User: The target is a heme NO-binding domain-containing protein from bacteria, and the starting binder is a nanobody of 126 residues.
Target sequence: MKGIVFTEFLEMVEEKFGYELVDLLLCEESLASGGVYTAVGTYDHGEMVTLVTNLSQQTGLPVPELLRTYGRYMFASFTRSYRPFVERATSAFELLSSVHHYIHVEVRKLYPDAELPHFTVEQPAANHLTMRYESERRLSDFAHGLIEGCLTHFNEKATVVQKKLTSDGTVVLFDIVKD
Starting nanobody: DVQLVESGGGLVQAGGSLRVSCAASGRTDSIANMGWFRQAPGKEREFVAAIVLFVPATYYADSVKGRFTISRDSAKNTVYLQMNSLKPEDTAVYYCAAQRRFNYRAAYRPDKYNYWGQGTQVTVSS

Structure prediction before any mutation:
Amino acid sequence: MKGIVFTEFLEMVEEKFGYELVDLLLCEESLASGGVYTAVGTYDHGEMVTLVTNLSQQTGLPVPELLRTYGRYMFASFTRSYRPFVERATSAFELLSSVHHYIHVEVRKLYPDAELPHFTVEQPAANHLTMRYESERRLSDFAHGLIEGCLTHFNEKATVVQKKLTSDGTVVLFDIVKD
Amino acid sequence: DVQLVESGGGLVQAGGSLRVSCAASGRTDSIANMGWFRQAPGKEREFVAAIVLFVPATYYADSVKGRFTISRDSAKNTVYLQMNSLKPEDTAVYYCAAQRRFNYRAAYRPDKYNYWGQGTQVTVSS
């Protein structure tokens, strides 16, 4: 998992909760990085799970809601950092449909060792998109937040529902229906 | 910076209901939560309810649980307090407040809120 994912998460925590909580999260002894992240570094996704779990314990907020909040935050960050990729699309469905074939290809050019989830996208109707999420990292709630951030960016309203196709959450179907 | 304007206060009989509103304007994207406080004559300002703006979480003072409901309309940047089963001791000026950073342990402390409205009077007659 690329270090920018960690640095953006901690910036969100600082923005929503404050510096003291960030410091508390970074003091966790089980973090192999020692709580030191750089945007260009590569770190185990288990450290992200540890940070989010500890944030949930400290705040009483559920992990799924924190991951979705982070996904929305991270998408807003992408619109600033990777503007040409986002500006090529004229709708949320256009951008979401391009993730596997365009976005992930461009990310791998910048980060050859990137471990990215696999998406299979289908559009059964003009107002209906399905996205099949596959990843051993089991971060479907973060992906859910990214989808919500995308819809918000294009000023589009939709119902987003996720259905676990495996009990361990490694395969999830997103059903996205525009109003 | 951020402006908060309350409305909907008034006179109501005991057992009645009233809804107060707080409209937020300005840099509303920089606030993490909003809350309601109240102050009766000769008493300290006390916490009533709070709503977090980035997750579905709400908090209530024990004295109002089950009677009051806080909600929001994100499209209008407005927070509502629905007050049911009103009692004479609910008589107070009701203030809207906002925080830039959510601190759940301090959500009921008025000194931890950055922005305040001017208040709206709620009077419950016996």
């Amino acid at each position: 998992m690329k270090g920018i994912v960690f640095t953006e998460f901690l910036e969100m925590v600082e923005e929503k909760f404050g510096y003291e909580l960030v410091d508390l999260l970074l003091c966790e002894e089980s973090l192999a990085s020692g709580g030191v992240y750089t945007a260009v570094g590569t770190y185990d996704h288990g450290e992200m799970v540890t940070l989010v779990t500890n944030l949930s314990q400290q705040t009483g907020l559920p992990v799924p809601e924190l991951l979705r909040t982070y996904g929305r935050y991270m998408f807003a960050s992408f619109t600033r950092s990777y503007r040409p990729f986002v500006e090529r699309a004229t709708s949320a469905f256009e951008l979401l449909s391009s993730v596997h074939h365009y976005i992930h290809v461009e990310v791998r050019k910048l980060y050859p060792d990137a471990e990215l989830p696999h998406f299979t996208v289908e559009q059964p109707a003009a107002n209906h998109l399905t996205m099949r999420y596959e990843s051993e990292r089991r971060l479907s709630d973060f992906a859910h937040g990214l989808i919500e951030g995308c819809l918000t960016h294009f000023n589009e309203k939709a119902t987003v529902v996720q259905k676990k196709l495996t009990s361990d959450g490694t395969v999830v179907l997103f059903d996205i229906v525009k109003d | 910076d951020v402006q908060l304007v309350e409305s909907g206060g008034g006179l109501v009989q005991a057992g009645g209901s009233l809804r107060v509103s707080c409209a937020a304007s300005g840099r509303t994207d920089s606030i993490a939560n909003m809350g309601w406080f109240r102050q009766a004559p000769g008493k300290e300002r006390e916490f009533v309810a709070a709503i977090v703006l980035f997750v579905p979480a709400t908090y209530y003072a024990d004295s109002v649980k089950g009677r009051f409901t806080i909600s929001r309309d994100s499209a209008k940047n407005t927070v509502y307090l629905q007050m049911n089963s009103l009692k004479p001791e609910d008589t107070a000026v009701y203030y809207c407040a906002a925080q830039r950073r959510f601190n759940y342990r301090a959500a009921y402390r008025p000194d931890k809120y950055n922005y305040w409205g001017q208040g709206t009077q709620v009077t419950v007659s016996s």
Which part of the target does this nanobody sit on?

Reply: It sits on a patch built from helices and the turns beside them. Target residues Glu14, Glu15, Lys16 and Phe17 form one side, with Gly18 just after them. Gln57, Gln58 and Thr59 lead into a loop at Gly60 and Leu61, and Glu65, Thr69 and Arg72 lie on a helix beyond. So the patch has a greasy part around Phe17 and Leu61, ringed by charged and polar groups. The nanobody covers it mainly with CDR2 and CDR3. Phe54 packs against Lys16, Phe17 and Thr69, and Phe102 packs on Phe17. Numbers simply count along each chain, not by an antibody scheme.

Every structure and every ranking discussed here is calculated, not measured, so whether any of these nanobodies really binds is unknown.

User: Take P56R first, in CDR2. What does Pro56 do, and how does the mutant fare?

Reply: Pro56 packs on the target's Glu65. An arginine there could in principle pair its positive charge with that glutamate. Even so, P56R is predicted to weaken binding, and the starting design stays the running best. The model does not settle on a position for Arg56, so there are no new contacts to read. Perhaps the longer, bulkier side chain fits poorly, but the contacts cannot confirm that.

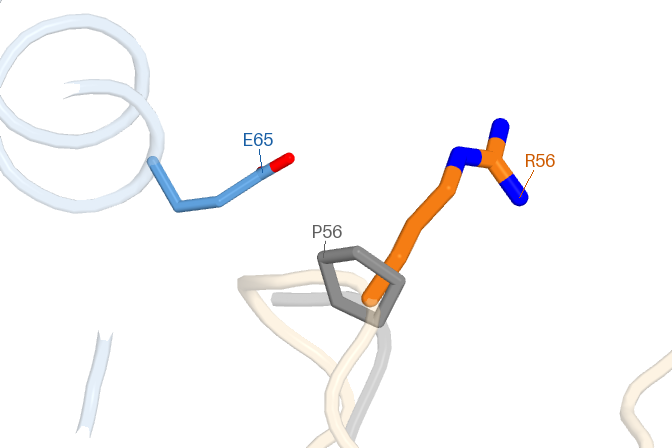
P56R in close-up, with the old side chain in gray, the new one in orange and the target's Glu65 in blue. Throughout, dashed lines are the polar contacts of just the one model drawn; the text follows the consensus of the predictions, so the two can differ.

User: Next is A32N, in CDR1. What is Ala32 touching?

Reply: Very little: it only grazes the target's Lys16. The substitution puts a polar side chain beside a charged residue and an exposed stretch of helix. A32N ranks higher than the starting design and becomes the running best, so Asn32 is carried forward. Its side chain hydrogen-bonds to the backbone of Glu15 and to Lys16, and also packs on Lys16. The likely reason is that asparagine offers polar groups that alanine lacks.

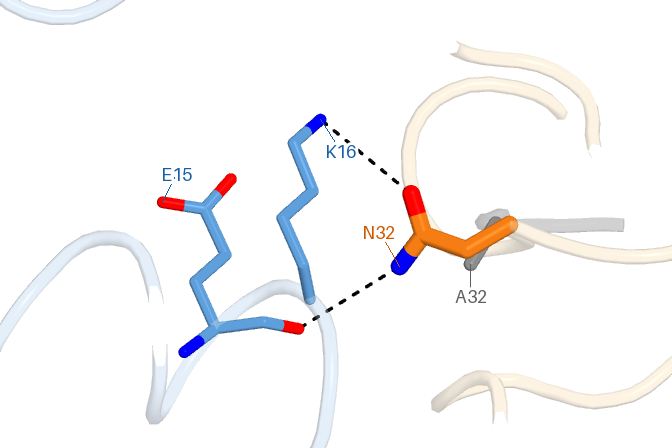
A32N in close-up, with the target's Glu15 and Lys16.

User: Now three substitutions together: V55H and Y59A in CDR2, and Y104P in CDR3. What is at stake?

Reply: Val55 packs on the target's Leu61 and Glu65. The nanobody's Tyr59 makes only light contact with the target's Thr59 and Leu61. Tyr104 hydrogen-bonds through its side chain to the backbone of Gln58 and packs on Gln58 and Thr59. The triple mutant is predicted to be severely damaging, so the A32N design remains the running best. None of the three new residues is placed with confidence. Two established contacts are disturbed at once, and nothing here shows which substitution costs the most.

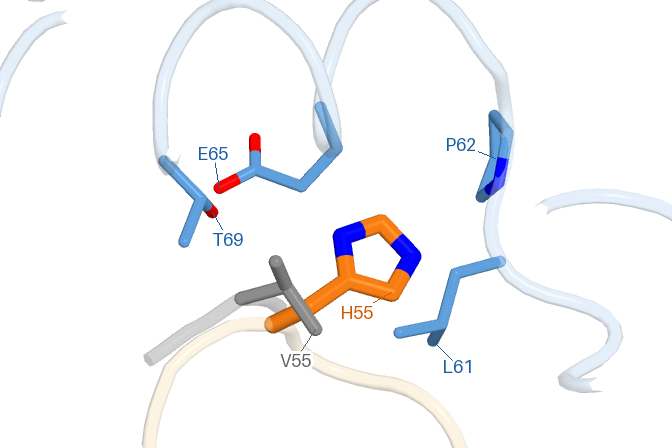
V55H in close-up, with the target's Leu61, Pro62, Glu65 and Thr69.

User: What if only Val55 changes, as V55D?

Reply: Val55 is a small greasy residue resting between the target's Leu61 and Glu65. V55D is strongly disfavored by the calculation, and the running best is unchanged. The aspartate has no dependable modelled position. A likely reason is charge: it would bring a negative group to a spot already occupied by a negative glutamate and a greasy leucine.

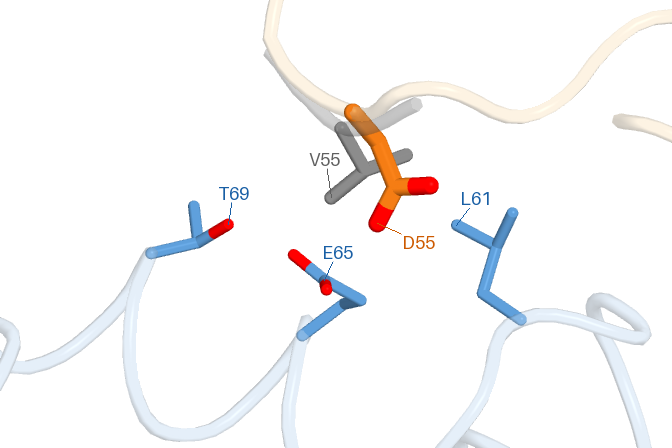
V55D laid onto the earlier design's pose, with the target's Leu61, Glu65 and Thr69.

User: And F102Y, in CDR3? That only adds a hydroxyl.

Reply: It does, and the ring stays. Phe102 packs on the target's Phe17, while its backbone hydrogen-bonds with the backbone of Lys16. Yet F102Y ranks far lower than the running best, which stands. The model gives no trustworthy placement for Tyr102. One inference is that the added polar group is unwelcome where phenylalanine meets a greasy surface, though the size of the predicted drop is more than the contacts can explain.

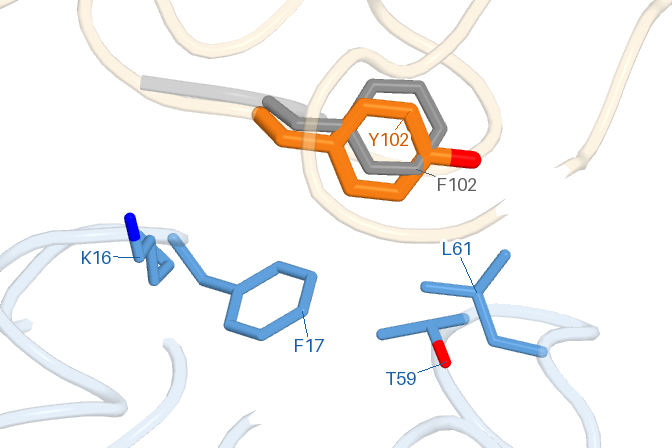
F102Y laid onto the earlier design's pose, with the target's Lys16, Phe17, Thr59 and Leu61.

User: Consider R101M, F102M and Y104T together, all in CDR3. What do those residues contribute?

Reply: In the running best, Arg101 hydrogen-bonds through its side chain to the backbone of Glu14 and packs on Lys16, Phe17 and Gly18. Phe102 covers Phe17, and Tyr104 holds the backbone of Gln58 while packing on Gln58 and Thr59. The combined mutant is predicted to be harmful by a wide margin, and it is not carried forward. All three new side chains lack a confident position. The set removes two aromatic rings and a positive charge, which probably leaves the loop with less to hold on to, but the blame cannot be divided.

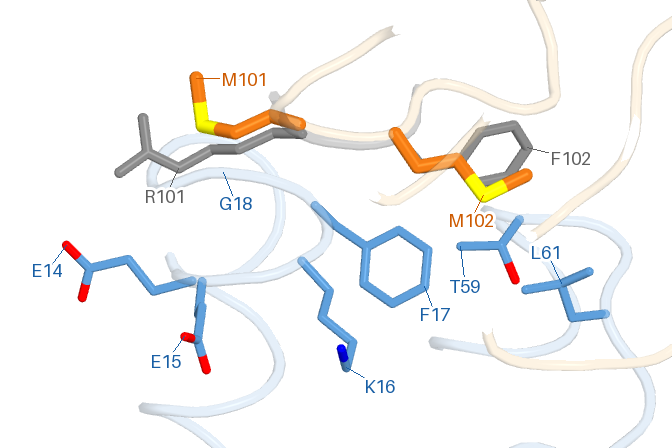
R101M and F102M in close-up, with the target's Glu14, Glu15, Lys16, Phe17, Gly18, Thr59 and Leu61.

User: Then Tyr104 by itself, as Y104Q?

Reply: This swaps an aromatic residue that bonds to the Gln58 backbone and packs on Gln58 and Thr59 for a smaller polar one. Y104Q is predicted to be tolerated, with a ranking about level with the running best, which is kept. Gln104 packs only on Thr59, and Arg101 also loses its hydrogen bond to the backbone of Glu14. Contacts disappear without a predicted penalty, so those of Tyr104 may matter less than they appear to.

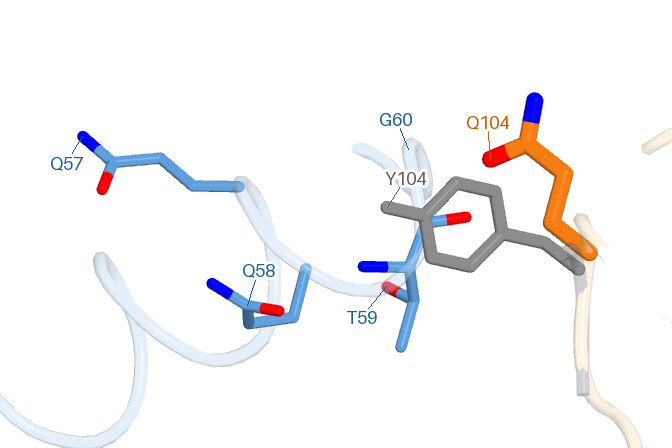
Y104Q in close-up, with the target's Gln57, Gln58, Thr59 and Gly60.

User: Back to CDR2 with V55L. Is a slightly larger greasy residue any different?

Reply: Leucine keeps the greasy character of Val55, which lies against the target's Leu61 and Glu65. V55L is disfavored by the calculation, plainly though not as heavily as V55D, and Val55 stays. Leu55 still packs on the same two residues, but Arg101, over in CDR3, loses its hydrogen bond to the backbone of Glu14. The extra bulk may shift the fit slightly, which is only an inference.

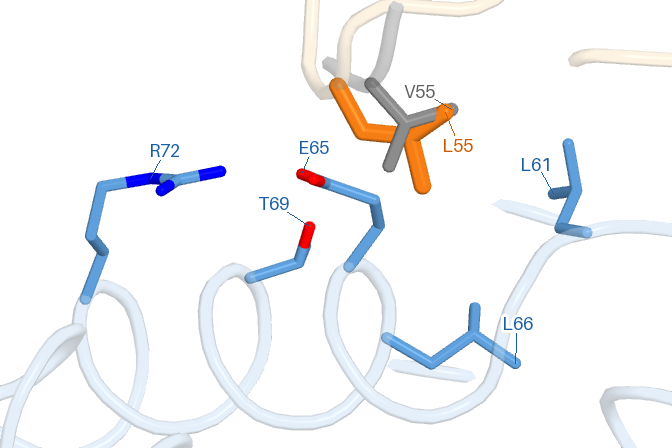
V55L in close-up, with the target's Leu61, Glu65, Leu66, Thr69 and Arg72.

User: Another triple: N33V in CDR1, with R101Y and Y104R in CDR3. What changes hands?

Reply: Asn33 has no steady contact with the target. Arg101 bonds to the backbone of Glu14 and packs on Lys16, Phe17 and Gly18, and Tyr104 bonds to the backbone of Gln58 and packs on Gln58 and Thr59. The mutant is predicted to strengthen binding, so Val33, Tyr101 and Arg104 all join Asn32 in the new running best. Tyr101 packs on Glu15, Phe17 and Gly18, Arg104 only brushes Thr59 and Gly60, and Val33 touches nothing steadily. Asn32 keeps its bond to the Glu15 backbone but loses the one to Lys16. An aromatic ring suits a neighbor like Phe17, yet the contacts do not clearly account for the gain, and it belongs to the set, not to any one member.

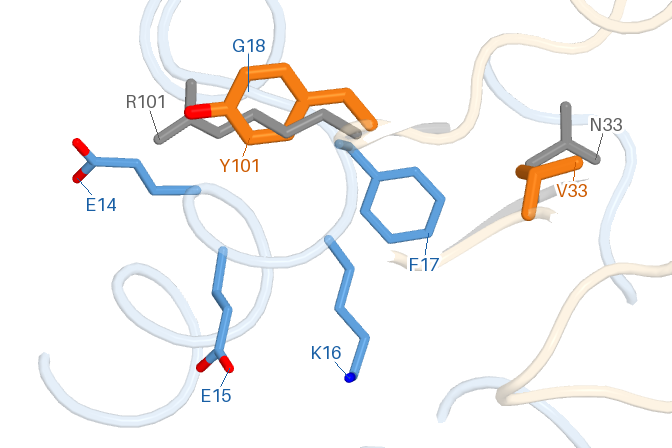
R101Y and N33V in close-up, with the target's Glu14, Glu15, Lys16, Phe17 and Gly18.

User: What about I31V, in CDR1?

Reply: Ile31 makes no steady contact with the target, and the substitution trims it to a slightly smaller greasy residue. I31V is predicted to be harmless: it ranks about equal to the running best, which does not change. Val31 does not reach the target either, which fits the flat result.

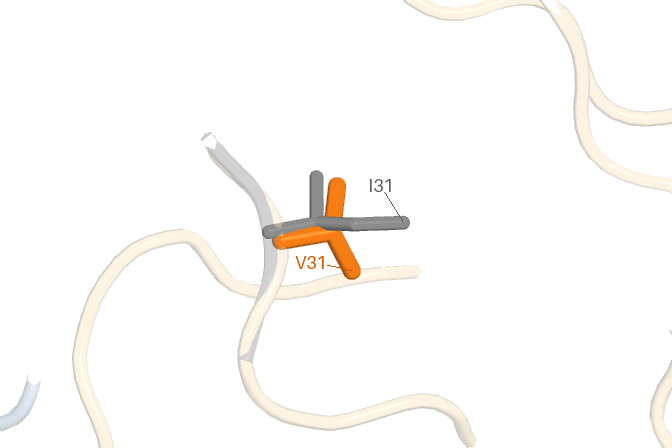
I31V in close-up, where no target residue is close enough to be drawn.

User: And F54Q, in CDR2?

Reply: Phe54 is among the busiest residues in the interface. Its ring packs on the target's Lys16, Phe17, Leu61 and Thr69, and its backbone hydrogen-bonds to Thr69 and Arg72. F54Q is predicted to weaken binding greatly, so Phe54 is retained. Gln54 has no reliable modelled position. The likely reason is the loss of a large greasy ring from the greasiest part of the patch, which a polar side chain replaces poorly.

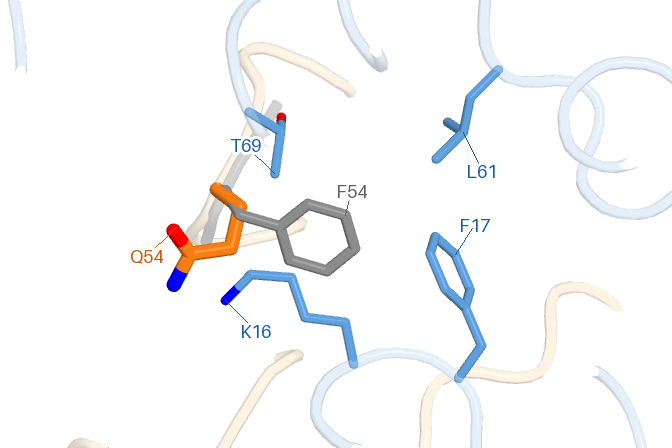
F54Q laid onto the earlier design's pose, with the target's Lys16, Phe17, Leu61 and Thr69.

User: Does Pro56 respond differently to P56A?

Reply: Pro56 still packs on the target's Glu65, and alanine is smaller and uncharged. P56A neither rises nor falls appreciably in the ranking, so the running best keeps Pro56. Ala56 makes only faint contact with Glu65. That packing therefore seems to add little, and a small residue appears to be enough here.

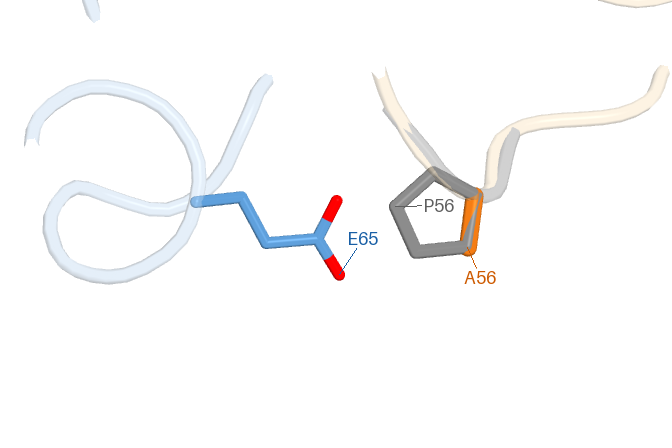
P56A in close-up, with the target's Glu65.

User: Now N32E in CDR1, with R100D and R104H in CDR3. What do the old residues touch?

Reply: Asn32 hydrogen-bonds to the backbone of Glu15 and packs on Lys16. Arg100 skims Glu15, and Arg104 lightly meets Thr59 and Gly60. Together the three substitutions are predicted to be highly damaging, and none is adopted. The model places none of the new side chains confidently. Two of them bring negative charge near the target's acidic Glu15, so repulsion is a fair guess, but the mutant does not show which change is responsible.

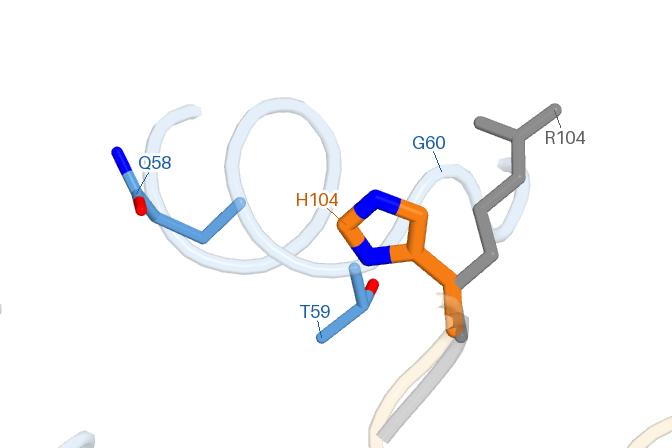
R104H laid onto the earlier design's pose, with the target's Gln58, Thr59 and Gly60.

User: Next, A107V, also in CDR3. Does Ala107 reach the target?

Reply: No, it has no steady contact there. Even so, A107V is predicted to be advantageous, and Val107 is carried into the new running best. Val107 does not touch the target either. What changes is its neighbor in the loop: Arg104 now hydrogen-bonds through its side chain to the backbone of Gln57 and packs on Thr59. The bulkier valine may help the loop hold a more useful shape, an indirect effect that is inferred and not shown.

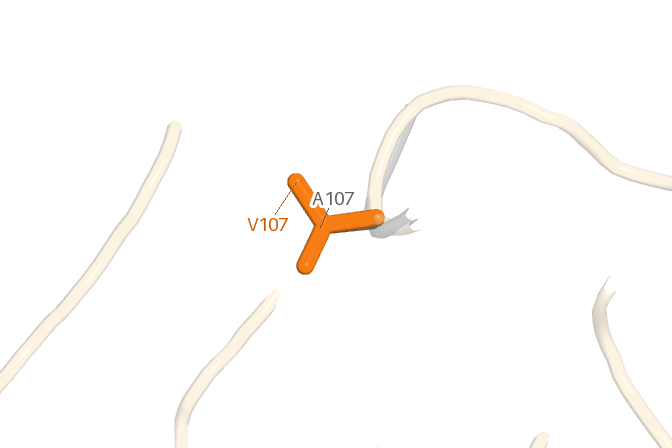
A107V in close-up, where no target residue is close enough to be drawn.

User: Then N32L in CDR1, A57H in CDR2 and R104K in CDR3, all at once?

Reply: Asn32 bonds to the Glu15 backbone and packs on Lys16, Ala57 grazes Leu61, and Arg104 bonds to the Gln57 backbone and packs on Thr59 and Gly60. This mutant ranks far below the running best, which stays in place. His57 does gain packing on Leu61 and a hydrogen bond to Glu65. Against that, Leu32 keeps only the packing on Lys16, and Lys104 keeps its packing but not its hydrogen bond. Elsewhere, Phe54 loses its backbone bond to Thr69, and Val55 and Pro56 no longer pack on Glu65. Leucine cannot replace asparagine's polar bond, but how much each substitution costs stays open.

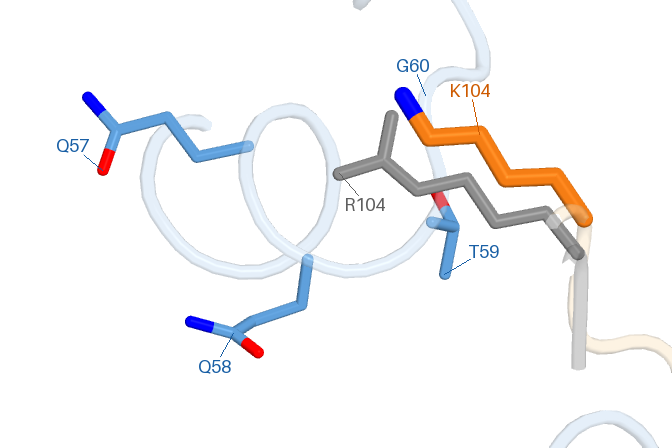
R104K in close-up, with the target's Gln57, Gln58, Thr59 and Gly60.

User: What does K112E do, toward the end of CDR3?

Reply: Lys112 has no steady contact with the target, though the substitution reverses its charge. K112E makes no real difference to the predicted ranking, and the running best keeps its lysine. Glu112 stays clear of the target as well, which is consistent with the lack of effect.

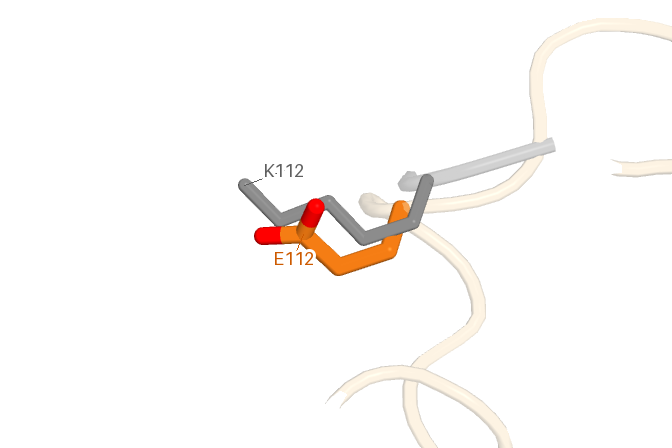
K112E in close-up, where no target residue is close enough to be drawn.

User: And F102G?

Reply: Phe102 now packs on both Phe17 and Leu61 of the target, and its backbone pairs with that of Lys16. F102G is predicted to be very harmful, and Phe102 stays. Gly102 is not placed with confidence. Glycine has no side chain to cover the greasy surface, which is the probable reason.

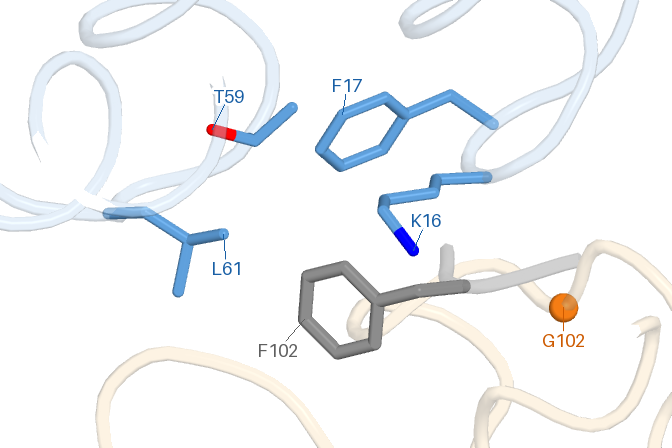
F102G laid onto the earlier design's pose, with the target's Lys16, Phe17, Thr59 and Leu61.

User: Which design stands as the overall best, and how does it differ from the start?

Reply: It is the A107V design, which carries A32N, N33V, R101Y, Y104R and A107V. It ranks far higher than the starting nanobody by calculation, and its modelled interface is held with moderate confidence.
Best design: DVQLVESGGGLVQAGGSLRVSCAASGRTDSINVMGWFRQAPGKEREFVAAIVLFVPATYYADSVKGRFTISRDSAKNTVYLQMNSLKPEDTAVYYCAAQRYFNRRAVYRPDKYNYWGQGTQVTVSS

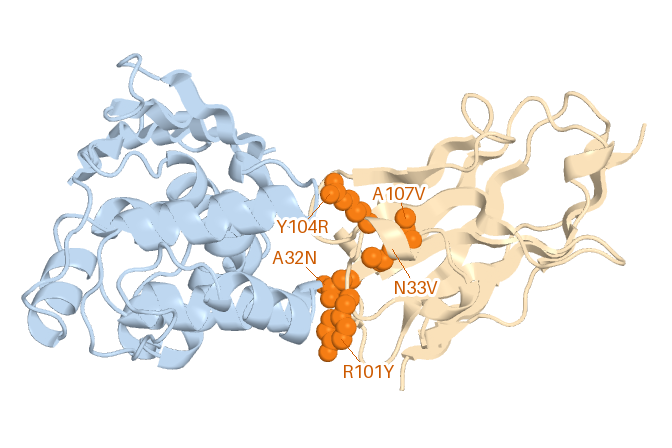
The whole complex, with the target in pale blue, the nanobody in pale orange and the side chains that differ from the start as orange spheres.

User: So what does this target want from a binder?

Reply: The predictions favor aromatic, greasy side chains over Phe17 and Leu61. Phe54 and Phe102 carry that role: glutamine at 54, and tyrosine or glycine at 102, are each predicted to cost a great deal. Beside them, position 55 favors a compact greasy residue. Valine ranks above leucine and far above aspartate, so both extra bulk and negative charge near Glu65 are best avoided.

Position 56 needs less. Proline and alanine rank alike, while arginine ranks lower despite its opposite charge to Glu65.

Near Glu15 and Lys16, position 32 favors a polar, uncharged side chain. Asparagine improves on alanine by itself, while glutamate and leucine appear only in combinations that fare badly, so the case against them is weaker. Tyr101 and Arg104 arrive together with Val33, so their separate worth is unknown. Position 104 tolerates glutamine in place of tyrosine, and arginine there gains a bond to the Gln57 backbone once Val107 is present.

Residues away from the surface deserve a thought too. Changes at 31 and 112 are predicted to be neutral, yet A107V helps without touching the target. All of this is a guide to what the model prefers, and only experiments can show whether it holds.